Designing a small binder for a tail fiber assembly protein

How can a small protein grip a surface made of strands and loops? The site on this tail fiber assembly protein from Enterobacteriaceae mixes greasy side chains with acidic ones and with exposed backbone groups. A binder has to cover the nonpolar parts while replacing the hydrogen bonds that water would otherwise make to the polar ones.

Target sequence: MNEQIEAVLNESGITISAGVKTIYNFRAETGEFTGSNKEFLPIGVGIPACSTLIPNPICEPGHVAIYDVGLQVWLVEEDHRGEVAYSIEDGKPTEISDIGPIPEGYTLLQPNTAANEWDGTKWIVNKQKAKELAVLEAEKKRESLLAVANTECNELMIDYNLGLLTEEQTEELKSWRIYIRELKVVVTENAPEIKWPKSPSDS

Starting binder, 73 residues: QSKRKPYFPPQQQEAAAKILREHGYTVTENGKLLGGDIEEAAELLKKELKKFQYPIALEAARHLVKYLMKKKQ

Backbone model:
């Protein structure tokens, strides 16, 4: 049984004895290995474009084989495509789309707050920035709660002025007015240690 | 940082070791190159490896020579 008739190529890469050769394919744009196949080569032809007779490496996970046509060699590159990297300056995420190592200025470690800062190896908490953000959030929460409470008061106040409130609705209006006054004296600079007054609608 | 590592197939390494031994270089049983001028060896490998169907550019041949010199015994 003739299990294989191997092609023979001259030093110029032209087939001088017809047969089969295993070829190793790569992307034209990047050189990334795409697979191998057995190719029948008639006399007078070379191997297909974007292929080589040089076997590709078996790469460890997280790596890919790239063929360099000029050097005539496979190179092993890191491959983080599809992973999310975070800027060490501002923590903003980006998805890695290029072959190669993680870009300078990025880490795969996710920051867990906007107050994180990078110390060279890990995210650490900037306590002053964390405090400032907590105060800002408390100010926004107070503003939001006041807006809701004022809306509730306005409707009840209309009916109060017309003498249309029940005794129960009069107490509800009073509760909203007390709540508004309590919200206005909340010291947001004490964030995150704030005891928020209970809304009348929750009680 | 980018750190590209060239790969040399085992069959190419064996052919390179054979070529070097035939031309007077000292190569251990496992294929480690013990001395010699890197540029001369690289030019030799560039010339001869294509006869074994493992063509190689000169710069990659220099990398292969250095690899064989650093190969562990």
């Amino acid at each position: 049984m003739n299990e294989q008739i191997e092609a023979v190529l001259n030093e110029s890469g032209i087939t001088i004895s017809a047969g089969v050769k295993t070829i190793y394919n790569f992307r034209a744009e990047t050189g990334e290995f795409t697979g191998s196949n057995k190719e029948f080569l008639p006399i007078g032809v070379g191997i297909p474009a974007c292929s080589t007779l040089i076997p590709n490496p078996i790469c460890e996970p997280g790596h890919v084989a790239i063929y360099d046509v000029g050097l005539q060699v496979w190179l092993v590159e890191e491959d983080h495509r599809g992973e999310v990297a975070y800027s060490i300056e501002d923590g903003k995420p980006t998805e890695i789309s290029d072959i190669g190592p993680i870009p300078e200025g990025y880490t795969l470690l996710q920051p867990n707050t906007a107050a994180n800062e990078w110390d060279g190896t890990k995210w650490i908490v900037n306590k002053q920035k964390a405090k400032e953000l907590a105060v800002l959030e408390a100010e926004k929460k107070r503003e939001s709660l006041l807006a809701v409470a004022n809306t509730e008061c306005n409707e009840l106040m209309i009916d109060y002025n017309l003498g249309l409130l029940t005794e129960e609705q009069t107490e509800e209006l009073k509760s909203w007015r007390i709540y508004i006054r309590e919200l206005k004296v909340v010291v947001t600079e004490n964030a995150p240690e704030i005891k928020w007054p209970k809304s009348p609608s929750d009680s | 940082q980018s750190k590209r590592k060239p790969y040399f197939p085992p069959q190419q390494q064996e052919a390179a070791a054979k070529i070097l031994r035939e031309h007077g270089y000292t190569v251990t049983e496992n294929g480690k190159l013990l001395g010699g001028d890197i540029e001369e060896a690289a030019e030799l490998l560039k010339k001869e490896l294509k006869k074994f169907q493992y063509p190689i550019a000169l710069e990659a041949a220099r990398h292969l020579v250095k690899y064989l010199m650093k190969k562990k015994q």

The binder's N-terminal loop runs beside the target strand spanning V73 to E77, while a later loop and the start of helix 3 meet target L71 and its surroundings. Every structure and outcome here is computed, and no affinity has been measured. Each round mutates the running best, initially this starting binder, and is compared with it.

What does Q1E+Q53E+A60V do? Binder Q1 has no lasting contact, loop residue Q53 hydrogen-bonds to target K21, and A60 in helix 3 rests against target L71 and V73.

Prediction: Binding is much weaker, and the binder cannot be placed reliably. With no dependable contacts to inspect, no single mutation can be blamed.

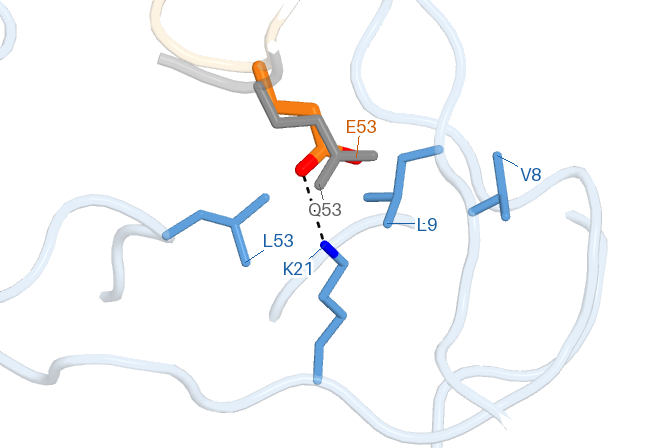
Q53E near target V8, L9, K21 and L53, with the old side chain gray, the new one orange and target residues blue. Only one of the repeated predictions is pictured each time, with dashes for its possible hydrogen bonds; the description keeps to bonds found in a majority of the models.

What about reversing a charge with K5E? In the binder's N-terminal loop, K5 makes a backbone-to-backbone hydrogen bond with target V76.

Prediction: Binding is essentially unchanged, and the mutation is set aside. E5 keeps the bond, which probably explains the tolerance, since it needs no side chain. Binder P55 gains contact with target Q72, while binder K50 loses target E11.

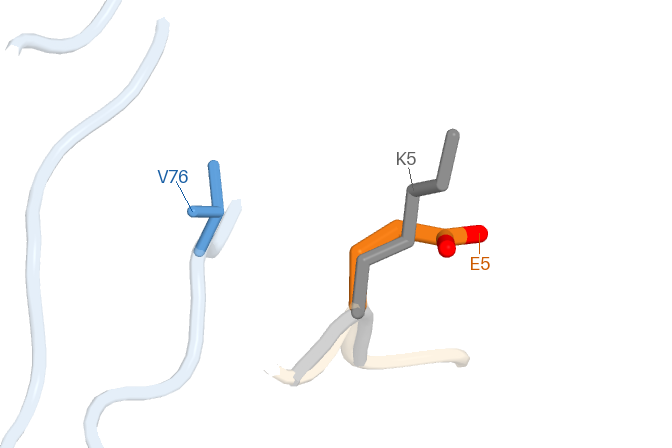
K5E beside target V76.

How does A60T fare? The binder's alanine offers only a methyl group to target L71 and V73.

Prediction: It comes out ahead and becomes the running best. T60 still touches V73 and now hydrogen-bonds to the backbone of L71. Threonine carries both a methyl and a hydroxyl, which plausibly suits a spot where a greasy side chain adjoins polar backbone. The gain comes although binder F8 loses V73 and binder A57 loses its backbone bond to L71.

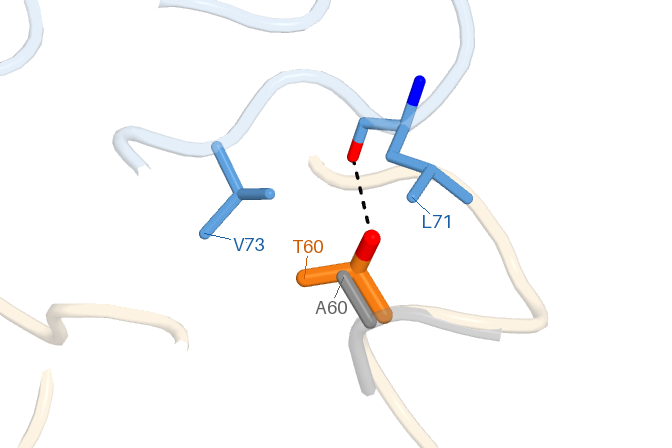
A60T with target L71 and V73.

What happens with Y7K? Binder Y7, in the N-terminal loop, lies against target N56, P57 and W74, and its backbone hydrogen-bonds to that of W74.

Prediction: The variant scores far below the running best, with no trustworthy placement. A flexible, charged chain is probably a poor substitute for a flat ring against proline and tryptophan.

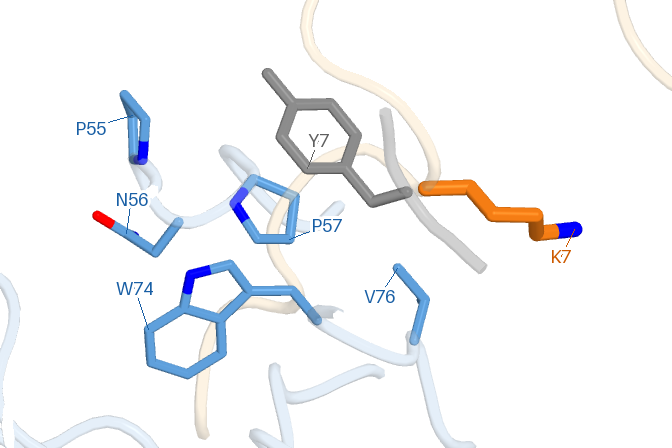
Y7K, overlaid on the earlier design's pose, with target P55, N56, P57, W74 and V76.

And K5E+P6I+P9A, all in that loop? Binder K5 bonds to the backbone of target V76, P6 only grazes target V73, W74 and L75, and P9 rests on target I54 and P55.

Prediction: Binding is improved, and all three mutations enter the running best. E5 keeps the backbone bond, I6 settles against V73 and L75, and A9 only brushes I54 and P55. Elsewhere, binder F8 regains V73, binder Q12 meets target I54, and binder Q53 meets target L9. Isoleucine is a natural partner for valine and leucine, but the credit belongs to the set.

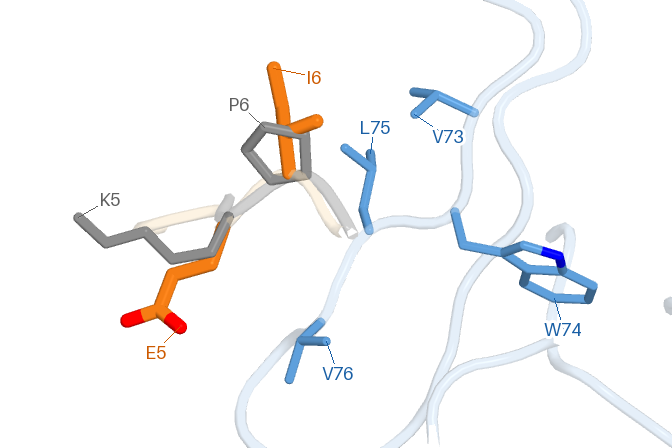
K5E and P6I along target V73, W74, L75 and V76.

Where does A9I+K50R+I56V lead? The old binder residues make only glancing contacts: A9 with target I54 and P55, K50 in helix 2 with target E11, and loop residue I56 with target Q72.

Prediction: It falls far behind. I9 presses on target P55, R50 skims target E11 and S12, and V56 skims Q72. Meanwhile binder Y7 loses target N56, F8 loses V73, and Q12 loses I54. Added bulk at position 9 may displace its neighbours, though the mutations are not separated.

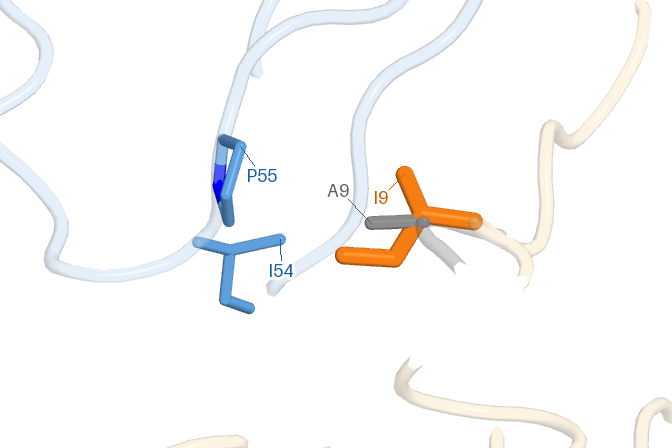
A9I beside target I54 and P55.

What follows from E5D+Q12K+A57S? Binder E5 holds the backbone of target V76, Q12 in helix 1 touches target I54, and loop residue A57 contacts target L71 while its backbone hydrogen-bonds to target Q72.

Prediction: Binding is sharply reduced, and no reliable arrangement emerges. A charge beside isoleucine or a hydroxyl beside leucine could be costly, but the cause remains unresolved.

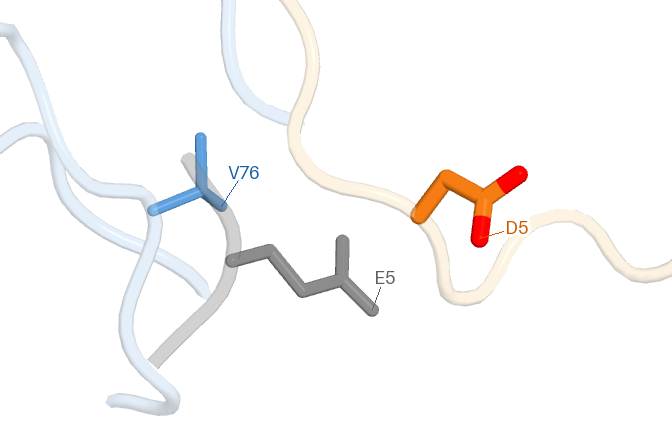
E5D, overlaid on the earlier design's pose, beside target V76.

What does Y7S do? The binder's tyrosine spans target N56, P57 and W74 and pairs with the W74 backbone.

Prediction: The design scores below the running best. S7 keeps the backbone bond and touches P57, but no longer lies against N56 or W74. Binder Q12 also loses target I54, and binder Q53 loses target L9. The backbone bond apparently cannot make up for the ring's missing surface.

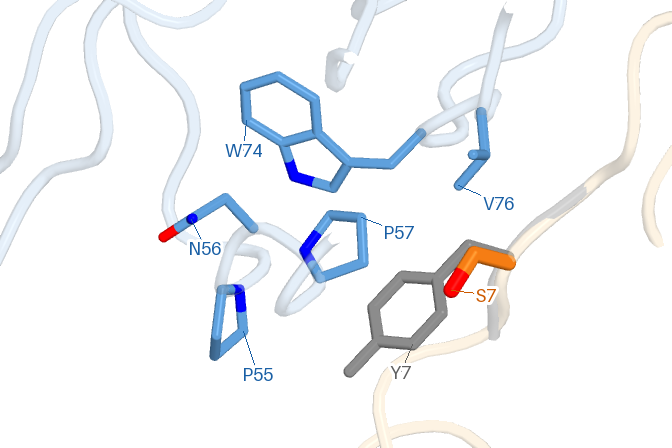
Y7S with target P55, N56, P57, W74 and V76.

How about Q53D+P55S+T60A? Binder Q53 hydrogen-bonds to the backbone of target L9 and touches target L9 and L53. Binder P55, in the same loop, grazes target I54 and Q72, while T60 bonds to the backbone of target L71 and touches V73.

Prediction: Binding is far weaker. None of the new residues keeps a persistent contact. Reversing the earlier threonine gain likely contributes, and aspartate lacks glutamine's reach and its hydrogen-bond donor, but their shares are unknown.

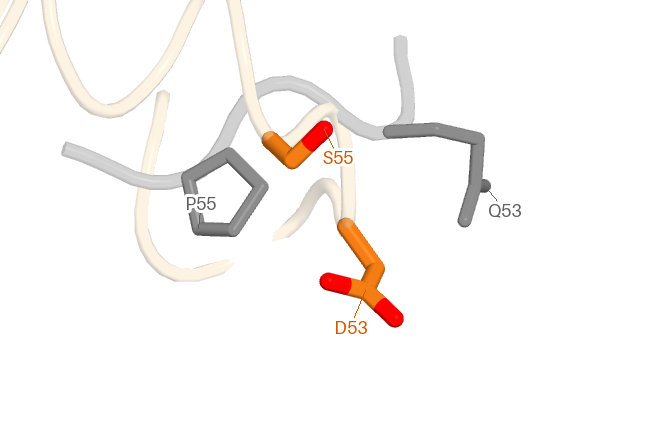
Q53D and P55S, with the old binder overlaid on the new pose.

What of P55F alone? The binder's proline makes only light contact with target I54 and Q72.

Prediction: It comes out behind. Yet F55 lies against target E11 and G13, and its backbone hydrogen-bonds to Q72. These added contacts do not explain the result. Perhaps proline's ring, which restricts backbone rotation, holds the loop in a useful shape.

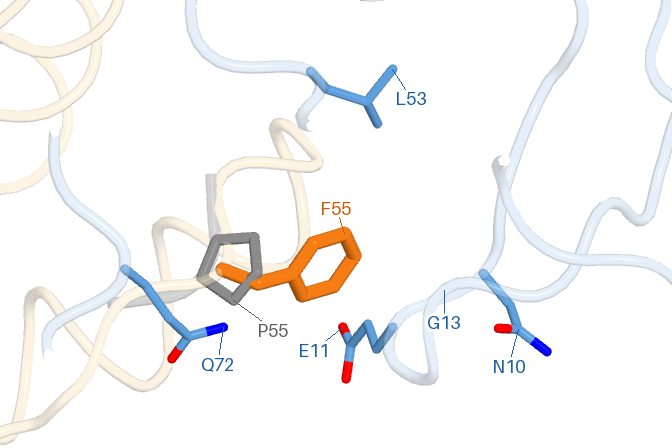
P55F among target N10, E11, G13, L53 and Q72.

What does K3M+K50P+I56L bring? Binder K3, in the N-terminal loop, brushes target V76 and P101, K50 brushes target E11, and I56 brushes target Q72.

Prediction: The combination scores far below the running best. M3 and P50 have no stable contacts, and L56 still skims Q72. Binder P55 gains Q72, but binder F8 and Q12 lose target V73 and I54, respectively. Proline lacks the backbone NH that a helix uses, so it may distort helix 2, though it is not tested alone.

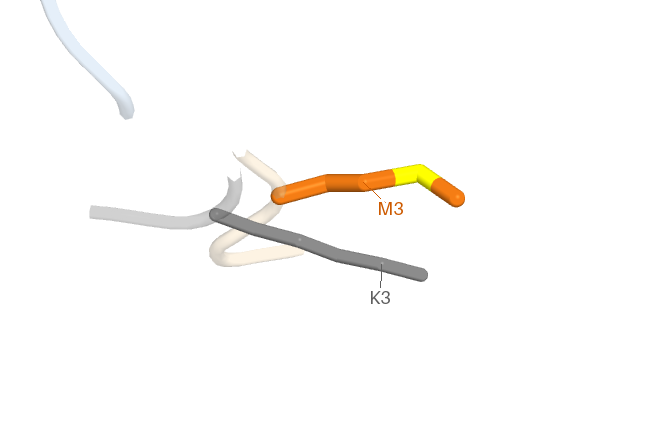
K3M on the binder.

How does P55Q compare? Again the starting point is the binder proline at the fringe of target I54 and Q72.

Prediction: Binding is reduced. Q55 only grazes target E11, I54 and Q72, so the contacts reveal little. That both an aromatic and a polar replacement lose ground supports the inference that proline shapes this loop.

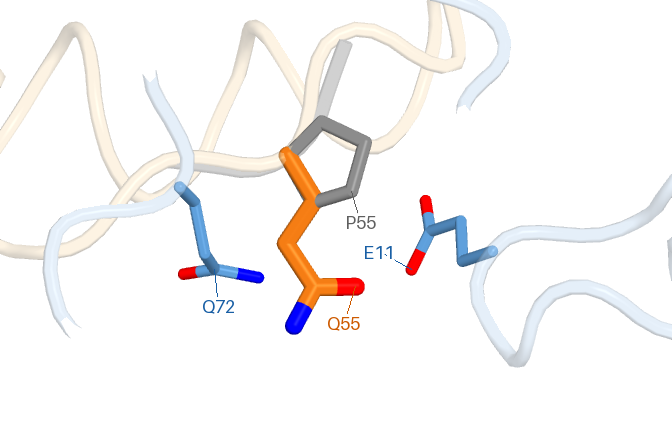
P55Q near target E11 and Q72.

What happens with Q12T? Binder Q12 extends from helix 1 to rest against target I54.

Prediction: Binding is weaker. T12 hardly reaches I54, although binder A57 recovers its backbone bond with target L71. Glutamine's longer chain probably bridges the gap better, and threonine's branching is also less comfortable in a helix.

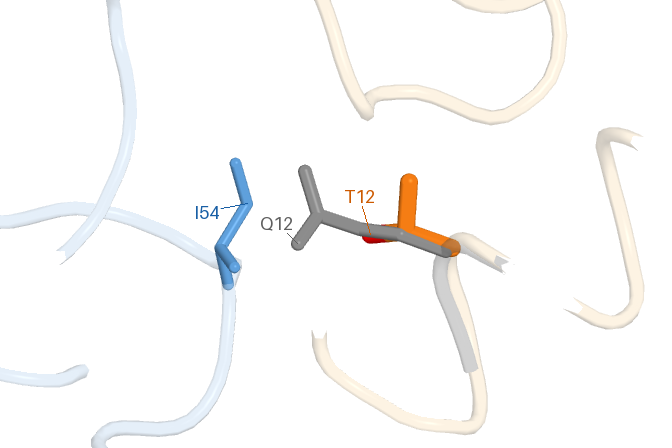
Q12T beside target I54.

And E5N+A9V+Q12F? Binder E5 pairs with the backbone of target V76, A9 skims target I54 and P55, and Q12 leans on I54.

Prediction: This variant lands far behind. N5 keeps the backbone bond, V9 remains in faint contact, and F12 only brushes I54 despite its size. Binder R4 loses its contact and salt bridge with target E77, and binder Y7 loses target N56. Together the mutations may unsettle the N-terminal loop.

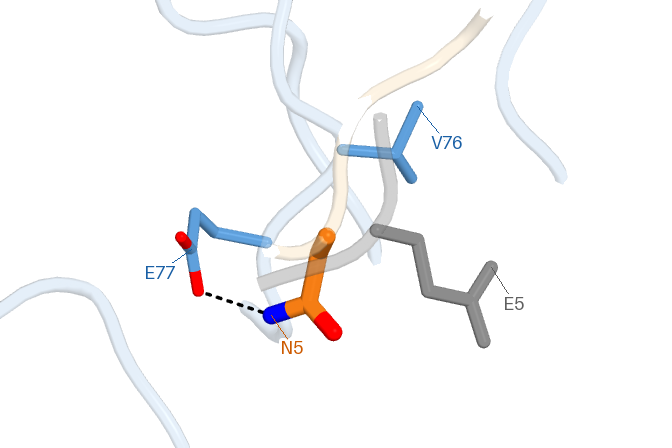
E5N near target V76 and E77.

What does Y7Q give? Binder Y7 covers target N56, P57 and W74, with its backbone bonded to W74.

Prediction: Binding is greatly reduced. Q7 retains the backbone bond and touches target P57 and V76, but gives up the ring's contacts with N56 and W74, and binder Q53 loses target L9. As with lysine and serine, the missing aromatic face is the likely cause. The contacts do not show why glutamine costs more than serine.

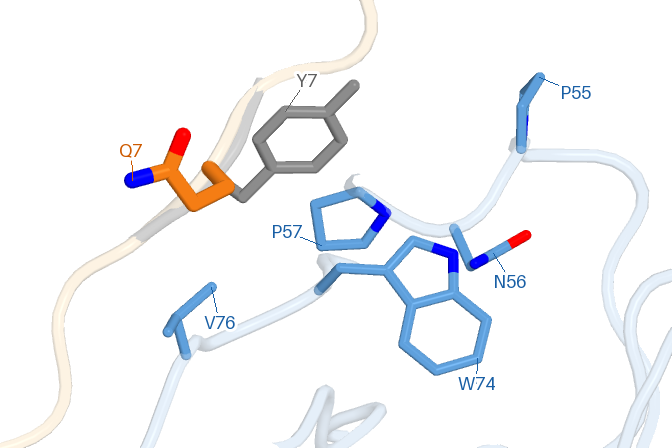
Y7Q with target P55, N56, P57, W74 and V76.

How does F8L+Q53A+A57G fare? Binder F8, in the N-terminal loop, touches target V73. Q53 contacts target L9 and L53 and bonds to the L9 backbone, while A57 touches target L71 and bonds through its backbone to Q72.

Prediction: It scores far lower, and its position on the target is uncertain. Each mutation trims a contacting side chain, and glycine may loosen the loop, but their effects cannot be separated.

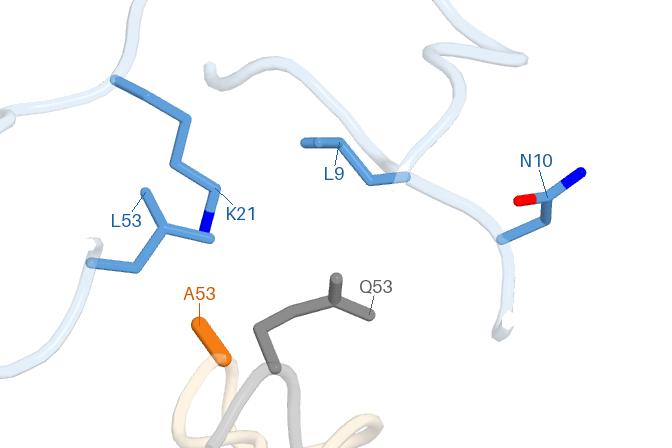
Q53A near target L9, N10, K21 and L53.

What about I6L? The binder's isoleucine sits against target V73 and L75.

Prediction: Binding stays about the same, and the running best keeps isoleucine. L6 touches the same residues, suggesting that nonpolar bulk matters more here than where the side chain branches.

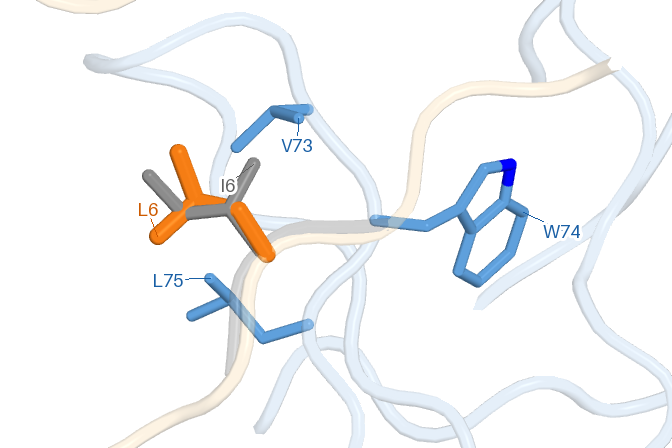
I6L with target V73, W74 and L75.

What does Q1E do by itself? Binder Q1, at the tip of the chain, just brushes target P101.

Prediction: The variant scores level with the running best and is not kept. E1 makes no sustained contact, as might be expected of a loose terminus. This hints that the first round's loss came from its other mutations, although the background differs.

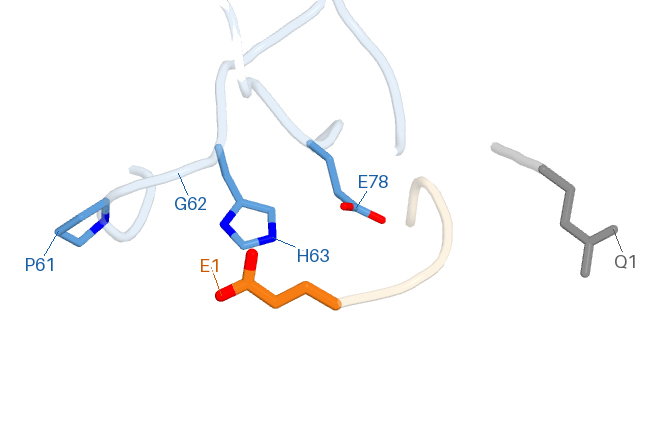
Q1E, with the old binder overlaid on the new pose, near target P61, G62, H63 and E78.

The overall best is the design from round five, carrying K5E+P6I+P9A+A60T. It scores far above the start, with a confidently predicted interface.

Final binder: QSKREIYFAPQQQEAAAKILREHGYTVTENGKLLGGDIEEAAELLKKELKKFQYPIALETARHLVKYLMKKKQ

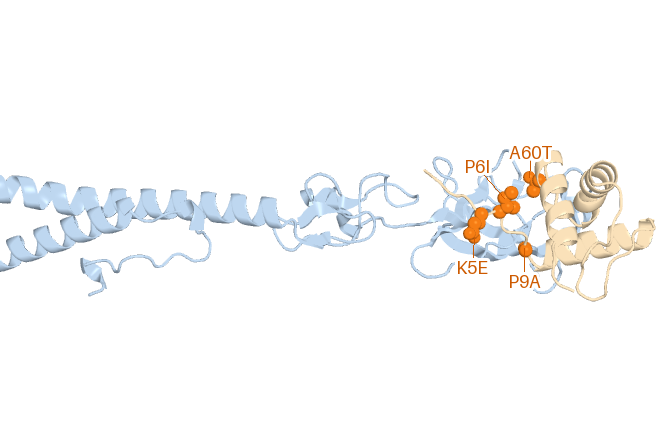
The final complex, with the target pale blue, the binder pale orange and the side chains that differ from the start as orange spheres.

What, then, does this target want? The predictions favor an N-terminal loop whose backbone at positions 5 and 7 pairs with target V76 and W74. Position 5 tolerates lysine or glutamate, position 6 suits isoleucine or leucine against target V73 and L75, and position 7 favors tyrosine against target N56, P57 and W74. In the final model, binder R4 forms salt bridges with target D68 and E77, F8 touches target V73, Q11 touches target P55, and K51 touches target E11, though none of these is tested alone.

The predictions also favor glutamine at 12 to reach target I54, proline at 55, probably for loop shape, and threonine at 60 to bond with the target L71 backbone while touching V73. Binder Q53 holds target L9 and L53, and binder A57 and E59 contact L71, also without individual tests.

The clearest things to avoid are small or flexible polar replacements for binder Y7, threonine at 12, and phenylalanine or glutamine at 55. Branched residues at 9 and proline in helix 2 are suspect, but appear only in combinations. Extra contact alone does not guarantee stronger predicted binding.